# Editing a minibinder against a YceI-like protein

The starting design is a 68-residue minibinder that lays two helices against a lipid/polyisoprenoid-binding YceI-like domain-containing protein from Bacteria candidate phyla.

Target: MAWTLALRCLAIACLSASPALAETPRWVTVSSRCFVSVDVDFAPGAFSGLGREVSGEFQANPRNLSDGVSGQLTVRVASLSTGLDGRDKEMMKALAAERYPTMAFVIQAVSVSFPSVSEHSDVLLTIQGRLTIAGVDRVKRFSGRVRWKDHRLWVRGETRFKMTDFGIKPPTYLLLSVKDEVGVGFDLLLDPKDGSLQAPPPRPAPVSPTRPPEPGPDLP

Starting binder: PDEIQKRFNERSRRMFAQSLRHAAELLRKTQEALENGELKEALKIFEMYIKLAKTSEKFFKQIIKDEQ

Backbone model:
């Protein structure tokens, strides 16, 4: 009586392969708009150093950072300055700058608090990578932040570690010896490497003529 | 100046302020040596203060030049 053909619908659309396979955008440090920092404690105070000869190349999708982040940063050691020539000489000796003229950080993994970069607020980052100082490699983890700034990525980060982790003896300058633990940081402005396809999202147009758009970062 | 340059400039000013704290410590040590009757040690430390002060002045002049 009942003839039932069990036919399962098999309409297959394999055309959903999306451009999501597109190469992750590439980013480069903007010359003269980046710096690294070091903060060193000594009793009863502290001193800092800054370096401006910083270059880096990265891959990241600001629309979805979970696609993966990779890249590296290099710093010319001789560009580090504490503002005091004598202290700078001691620092260069401690870092063996003649033998090891660059420091480097190679990204291994990045965790993010939110997958897409915003102009309005920072996305928090945990950045793990291989830090090379004075010829010694160590895995270090930075706490960082990223947001859009004027169609560029603005990335800042910091961590603390012991100089002796890298075989560096804390120096003495004018009777004061530095403590072993140092704070290090970076502040980077990044441009797209390969043109407009890697550019930040377009700015939103003004909304309805019946009232002006909100001035806040939420408006398209 | 943009936000990154503002942060760089603020850190540079902090670096100078930190050198003033170092200078104050050298002066304190000089005074302590004088109070202990250690005149040669006091002079030695005071000469370190002079060196630090001259280097810090050079750095401060550079900060002023860079922010103009």
């Amino acid at each position: 009586m009942a003839w039932t053909l069990a036919l399962r619908c098999l309409a297959i659309a394999c055309l959903s392969a999306s451009p999501a396979l597109a190469e992750t955008p590439r980013w480069v440090t903007v010359s003269s708009r980046c710096f690294v920092s070091v903060d060193v404690d000594f009793a009863p105070g502290a001193f800092s150093g800054l370096g401006r000869e910083v270059s880096g190349e990265f891959q990241a999708n600001p629309r979805n950072l979970s696609d993966g982040v990779s890249g590296q940063l290099t710093v010319r050691v001789a560009s580090l300055s504490t503002g005091l020539d004598g202290r700078d000489k001691e620092m260069m000796k401690a870092l063996a700058a003649e033998r090891y003229p660059t420091m480097a950080f190679v990204i291994q993994a990045v965790s993010v608090s939110f997958p897409s970069v915003s102009e309005h607020s920072d996305v928090l980052l945990t950045i793990q990578g291989r830090l090379t100082i004075a010829g010694v490699d160590r895995v270090k983890r930075f706490s960082g932040r990223v947001r859009w700034k004027d169609h560029r990525l603005w990335v800042r980060g910091e961590t603390r570690f012991k100089m002796t982790d890298f075989g560096i003896k804390p120096p003495t300058y004018l009777l004061l010896s530095v403590k072993d633990e140092v704070g290090v940081g970076f502040d980077l402005l990044l441009d797209p490497k390969d043109g407009s396809l890697q550019a930040p999202p377009p700015r939103p147009a003004p909304v309805s003529p019946t009232r002006p758009p909100e001035p806040g970062p939420d408006l398209p | 100046p943009d936000e990154i340059q503002k942060r760089f400039n603020e850190r540079s000013r902090r670096m100078f302020a930190q050198s003033l704290r170092h200078a104050a410590e050298l002066l304190r040590k000089t005074q302590e040596a004088l109070e202990n009757g250690e005149l040669k040690e006091a002079l030695k430390i005071f000469e370190m203060y002079i060196k630090l002060a001259k280097t810090s002045e050079k750095f401060f002049k550079q900060i002023i030049k860079d922010e103009q």

Helix 1 crosses the target's strands, from Trp154 and Phe35 past Leu50 to Phe42. Helix 2 meets the target around Leu84 and along the loop bearing Leu174 and Leu175. All structures and binding outcomes here are computer predictions, not measurements.

Each variant is made from, and compared with, the best design so far, called the parent.

## F8Y

What affinity change is expected from F8Y? None to speak of. In helix 1, tyrosine rests against the target's Phe35, Leu50 and Arg52, as phenylalanine does. Its added hydrogen bond to Arg52 brings no evident benefit, and the starting design remains the parent.

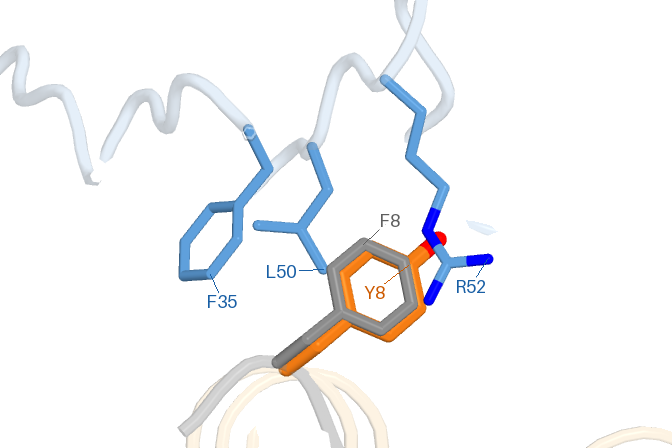
F8Y beside target Phe35, Leu50 and Arg52, with the old side chain gray, the new one orange and target residues blue. The close-ups each come from a single predicted structure, whose polar contacts are dashed; some don't hold up in repeat predictions, and the text doesn't count them.

## T55E

How is T55E predicted to bind relative to the parent? Likely far better. In helix 2, glutamate keeps threonine's contact with target Leu84 and adds hydrogen bonds to target Tyr173 and the Gly86 backbone. Its longer reach probably brings a good acceptor to donors that threonine misses. This variant becomes the parent.

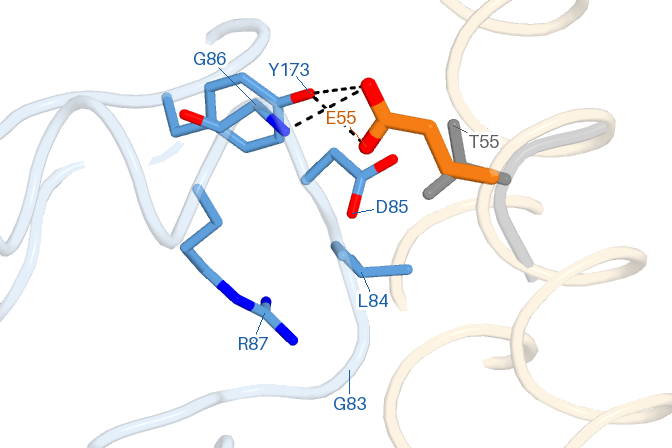
T55E among target Leu84, Asp85, Gly86 and Tyr173.

## F59W

Is the target predicted to be held less tightly after F59W? Yes, less tightly. Phenylalanine in helix 2 touches target Gly83, while tryptophan also covers Thr82 and Leu84. However, binder Gln18 loses its hydrogen bonds to target Ser48, suggesting that the bulkier ring disturbs the fit elsewhere. The edit is dropped.

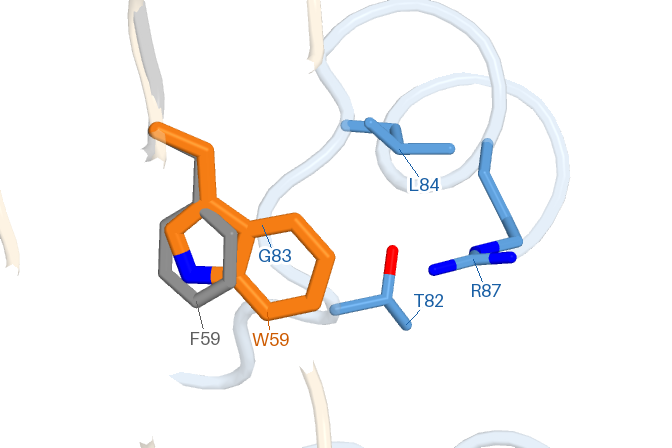
F59W beside target Thr82, Gly83, Leu84 and Arg87.

## F8W

What should F8W do to predicted affinity? Essentially nothing. Tryptophan meets the same target residues as phenylalanine (Phe35, Leu50 and Arg52), so the larger ring seems to offer little. The parent stays.

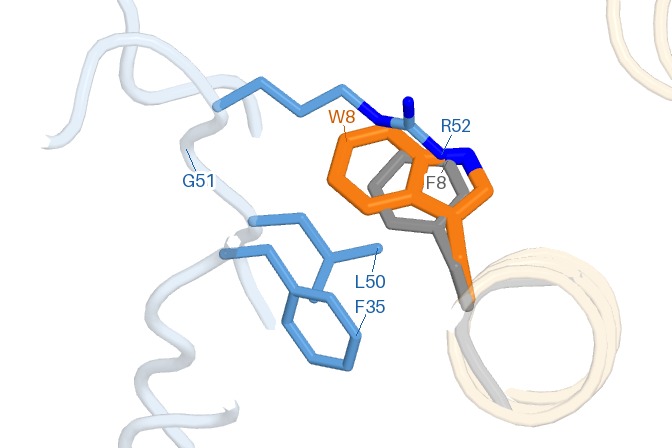
F8W beside target Phe35, Leu50 and Arg52.

## R11E and L26Y

How does expected binding with R11E and L26Y compare with the parent's? It is likely impaired. In helix 1, Arg11 forms a salt bridge with target Asp39 and touches Phe35 and Leu50, of which glutamate keeps only Leu50. Further along, tyrosine trades Leu26's packing against target Leu174 and Leu175 for contact with Leu176 and a hydrogen bond to the Leu174 backbone.

Reversing the charge near an aspartate is a plausible cause, but neither edit is tested alone. Both are dropped.

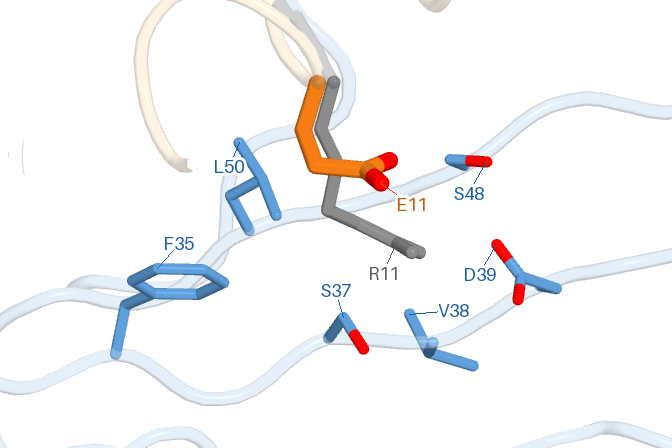
R11E near target Phe35, Ser37, Asp39 and Leu50.

## F8L and M15L

Do F8L and M15L loosen the predicted hold on the target? No, it is about equally tight. Binder Leu8 gives up target Leu50 but retains Phe35 and Arg52. Midway along helix 1, Leu15 keeps methionine's contacts with target Ser48, Leu50 and Thr82, losing Gly49. These hydrophobic swaps appear tolerated, but the parent stays.

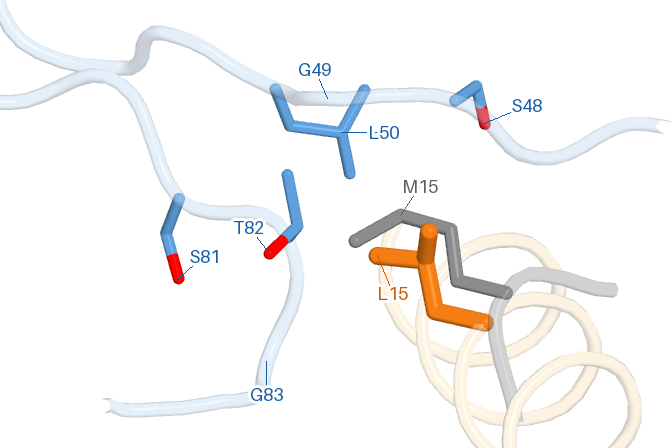
M15L near target Ser48, Leu50 and Thr82.

## F8Y and K51E

What affinity change is expected from F8Y with K51E? None of note. Binder Tyr8 preserves the ring's contacts, and position 51 in helix 2 only grazes target Tyr173 and Leu174 with either charge. The pair is set aside.

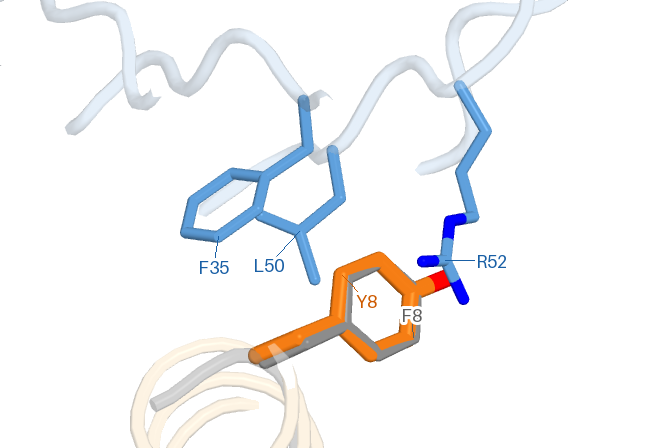
F8Y against target Phe35, Leu50 and Arg52.

## F8Y and E10N

Where do F8Y and E10N leave predicted binding relative to the parent? Likely improved. Binder Tyr8 again keeps the same partners, and neither glutamate nor asparagine at position 10 of helix 1 makes lasting contact with the target. Elsewhere, binder Asp2 gains a salt bridge to target Arg33.

F8Y makes little difference in the earlier variants, which hints at E10N or the combination, but contacts at the edited positions do not explain the gain. Both edits carry forward.

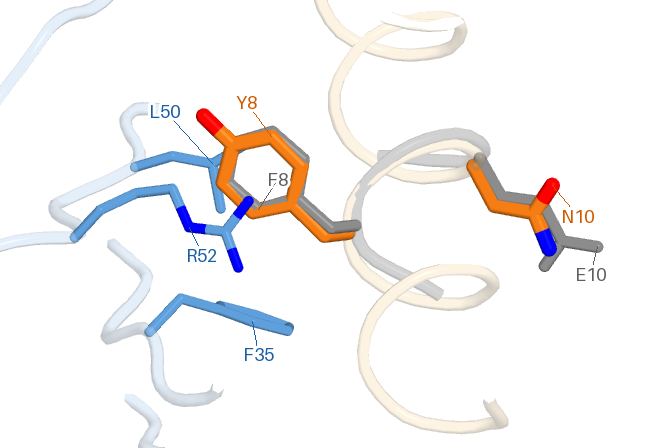
F8Y and E10N, shown with target Phe35, Leu50 and Arg52.

## M15N

Is the target expected to be bound less tightly after M15N? No, more tightly. Methionine lies against target Ser48, Gly49, Leu50 and Thr82. Asparagine touches target Phe47 and Ser48 and hydrogen-bonds to the backbones of Ser48 and Thr82. A short amide seems to suit this exposed backbone, even though binder Gln18 loses its own bonds to target Ser48. The edit joins the parent.

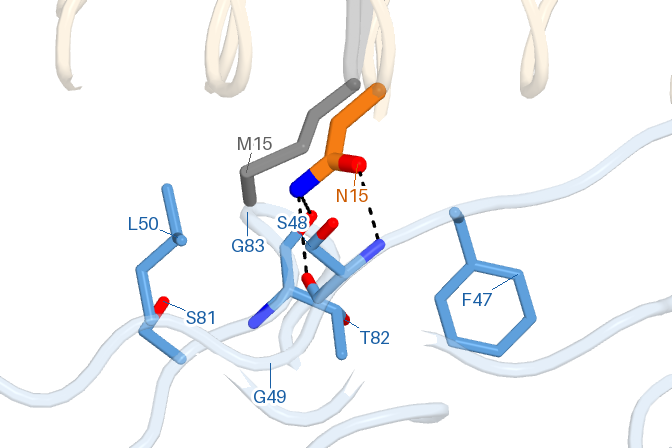
M15N among target Phe47, Ser48, Leu50 and Thr82.

## E25F and F59L

What is the expected affinity change with E25F and F59L? An increase. In helix 1, Glu25 hardly reaches target Leu176, whereas phenylalanine settles against it. In helix 2, Leu59 keeps target Gly83 but gives up phenylalanine's contact with Leu84. Covering a loop leucine with a nonpolar ring may help, though the two effects cannot be separated. Both edits are kept.

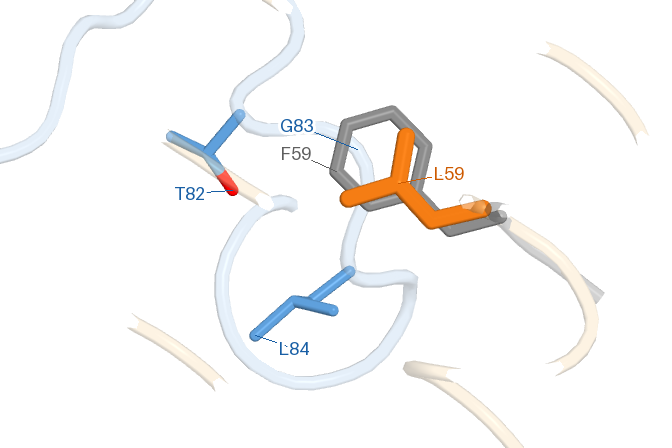
F59L beside target Thr82, Gly83 and Leu84.

## R7Y and N15Q

How is the variant with R7Y and N15Q predicted to fare against the parent? Likely far worse. Early in helix 1, Tyr7 keeps target Phe35 but loses arginine's salt bridge to Asp187, along with its like-charge contact with Arg156. Binder Gln15 still bonds to the target's Ser48 backbone and gains a bond to Arg87, but merely touches Thr82. Either the lost salt bridge or the lost backbone bond could be responsible. Neither edit is kept.

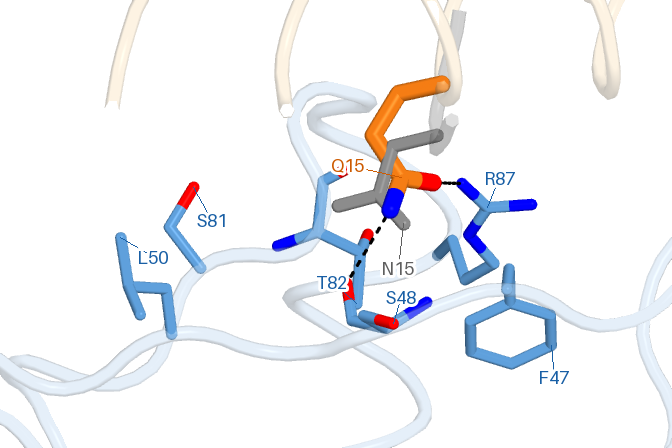
N15Q near target Ser48, Thr82 and Arg87.

## I4T and R7K

Will modelled binding be looser after I4T and R7K? Yes, looser. At the start of helix 1, Ile4 nestles among target Phe35, Trp154, Asp187, Leu188 and Leu189. The smaller, more polar threonine only brushes other residues. Binder Lys7 preserves the salt bridge to target Asp187, so lost hydrophobic packing is the likelier cause, although it is not isolated. The parent stays.

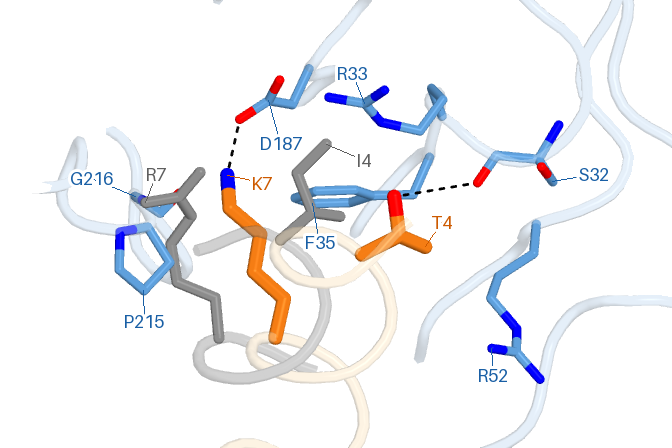
I4T and R7K near target Arg33, Phe35, Arg52 and Asp187, with the old binder overlaid on the new pose.

## H22I and E55H

What happens to expected affinity with H22I and E55H? It falls sharply. In helix 1, Ile22 still touches target Phe42, Leu174 and Leu176, but cannot make histidine's hydrogen bond to the Leu174 backbone. Binder His55 keeps target Leu84 but loses the bonds to Gly86 and Tyr173. Each helix thus sheds a polar anchor, and both losses may contribute. The edits are dropped.

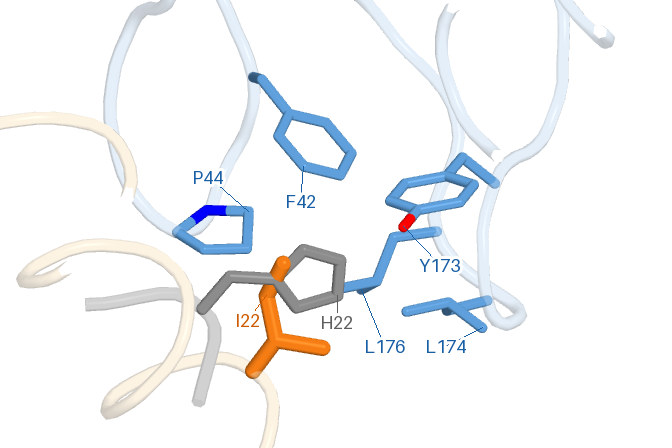
H22I among target Phe42, Pro44, Tyr173, Leu174 and Leu176.

## K51E and L52P

How does predicted binding with K51E and L52P stand against the parent's? It is likely much impaired. Binder Glu51 gains a hydrogen bond to target Tyr173, and Pro52 touches target Leu174 as leucine does. Proline lacks a backbone amide hydrogen, however, and may distort helix 2. A wider shift would fit the distant loss of contact between binder Ile4 and target Trp154. The parent is retained.

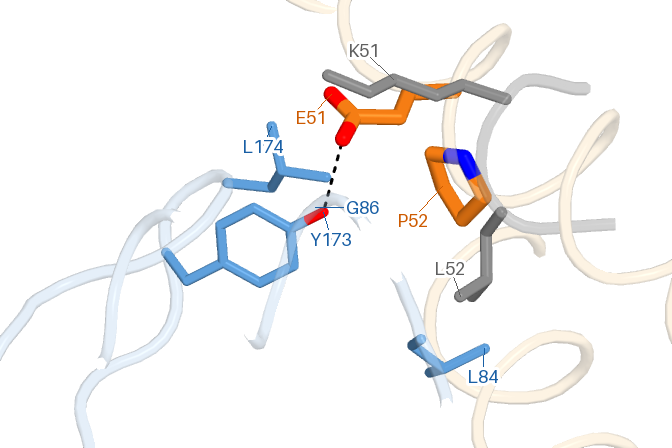
K51E and L52P near target Leu84, Tyr173 and Leu174.

## Q18H

Does Q18H weaken the predicted grip on the target? No, it is about as firm. Like glutamine, histidine in helix 1 lies along target Gly45, Ala46 and Phe47 and hydrogen-bonds to Arg87, apparently filling the same role. The parent keeps Gln18.

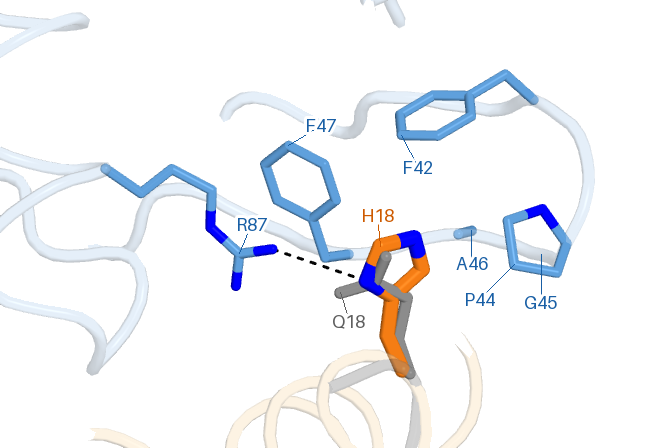
Q18H beside target Gly45, Ala46, Phe47 and Arg87.

## S19Y

What affinity change is expected from S19Y? A large decrease. Serine in helix 1 sits against target Leu84, while tyrosine finds no stable partner on the target. The space is probably too tight for an aromatic ring. The edit is dropped.

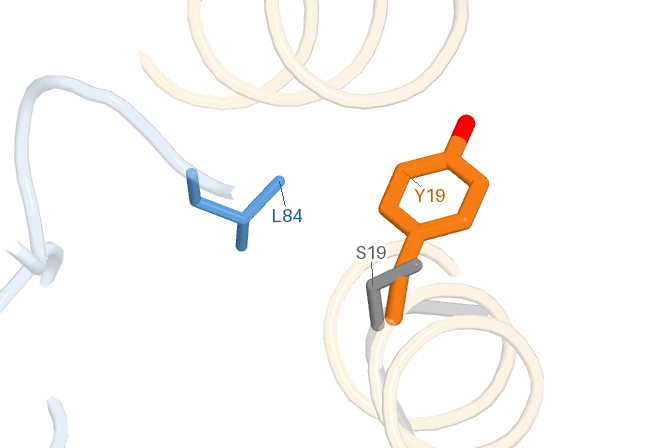
S19Y, shown with target Leu84.

## The resulting design

The overall best design carries F8Y, E10N, M15N, E25F, T55E and F59L. It is predicted to bind far better than the start, and its interface is modelled with confidence.

Final binder: PDEIQKRYNNRSRRNFAQSLRHAAFLLRKTQEALENGELKEALKIFEMYIKLAKESEKLFKQIIKDEQ

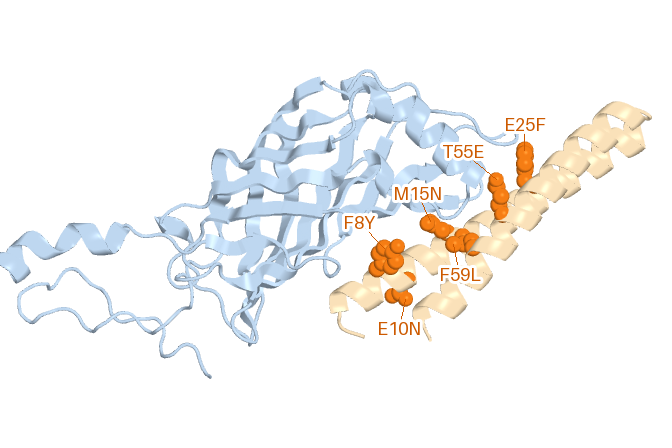
The whole final complex, with the target pale blue, the binder pale orange and side chains that differ from the start as orange spheres.

## What this target wants from a binder

Along the target's strands, the predictions favor hydrophobic binder Ile4 against target Phe35 and Trp154, and binder Arg7 and Arg11 opposite target Asp187 and Asp39. Binder position 8 accepts several aromatic or hydrophobic side chains, and position 18 takes glutamine or histidine. Near the target's Leu174 loop, the favored design combines a hydrogen-bonding His22 with nonpolar Phe25, Leu26, Ile45, Met48 and Leu52.

The clearest predicted gains, each from a single edit, come from polar side chains that reach the target's backbone: binder Glu55 to target Gly86 (and to the Tyr173 side chain), and binder Asn15 to target Ser48 and Thr82.

The predictions disfavor added bulk at binder positions 19 and 59. Less certainly, because these edits come in pairs, they also argue against a small polar residue at 4, losing the positive charge at 7 or 11, proline at 52, and giving up backbone hydrogen bonds from 15, 22 or 55.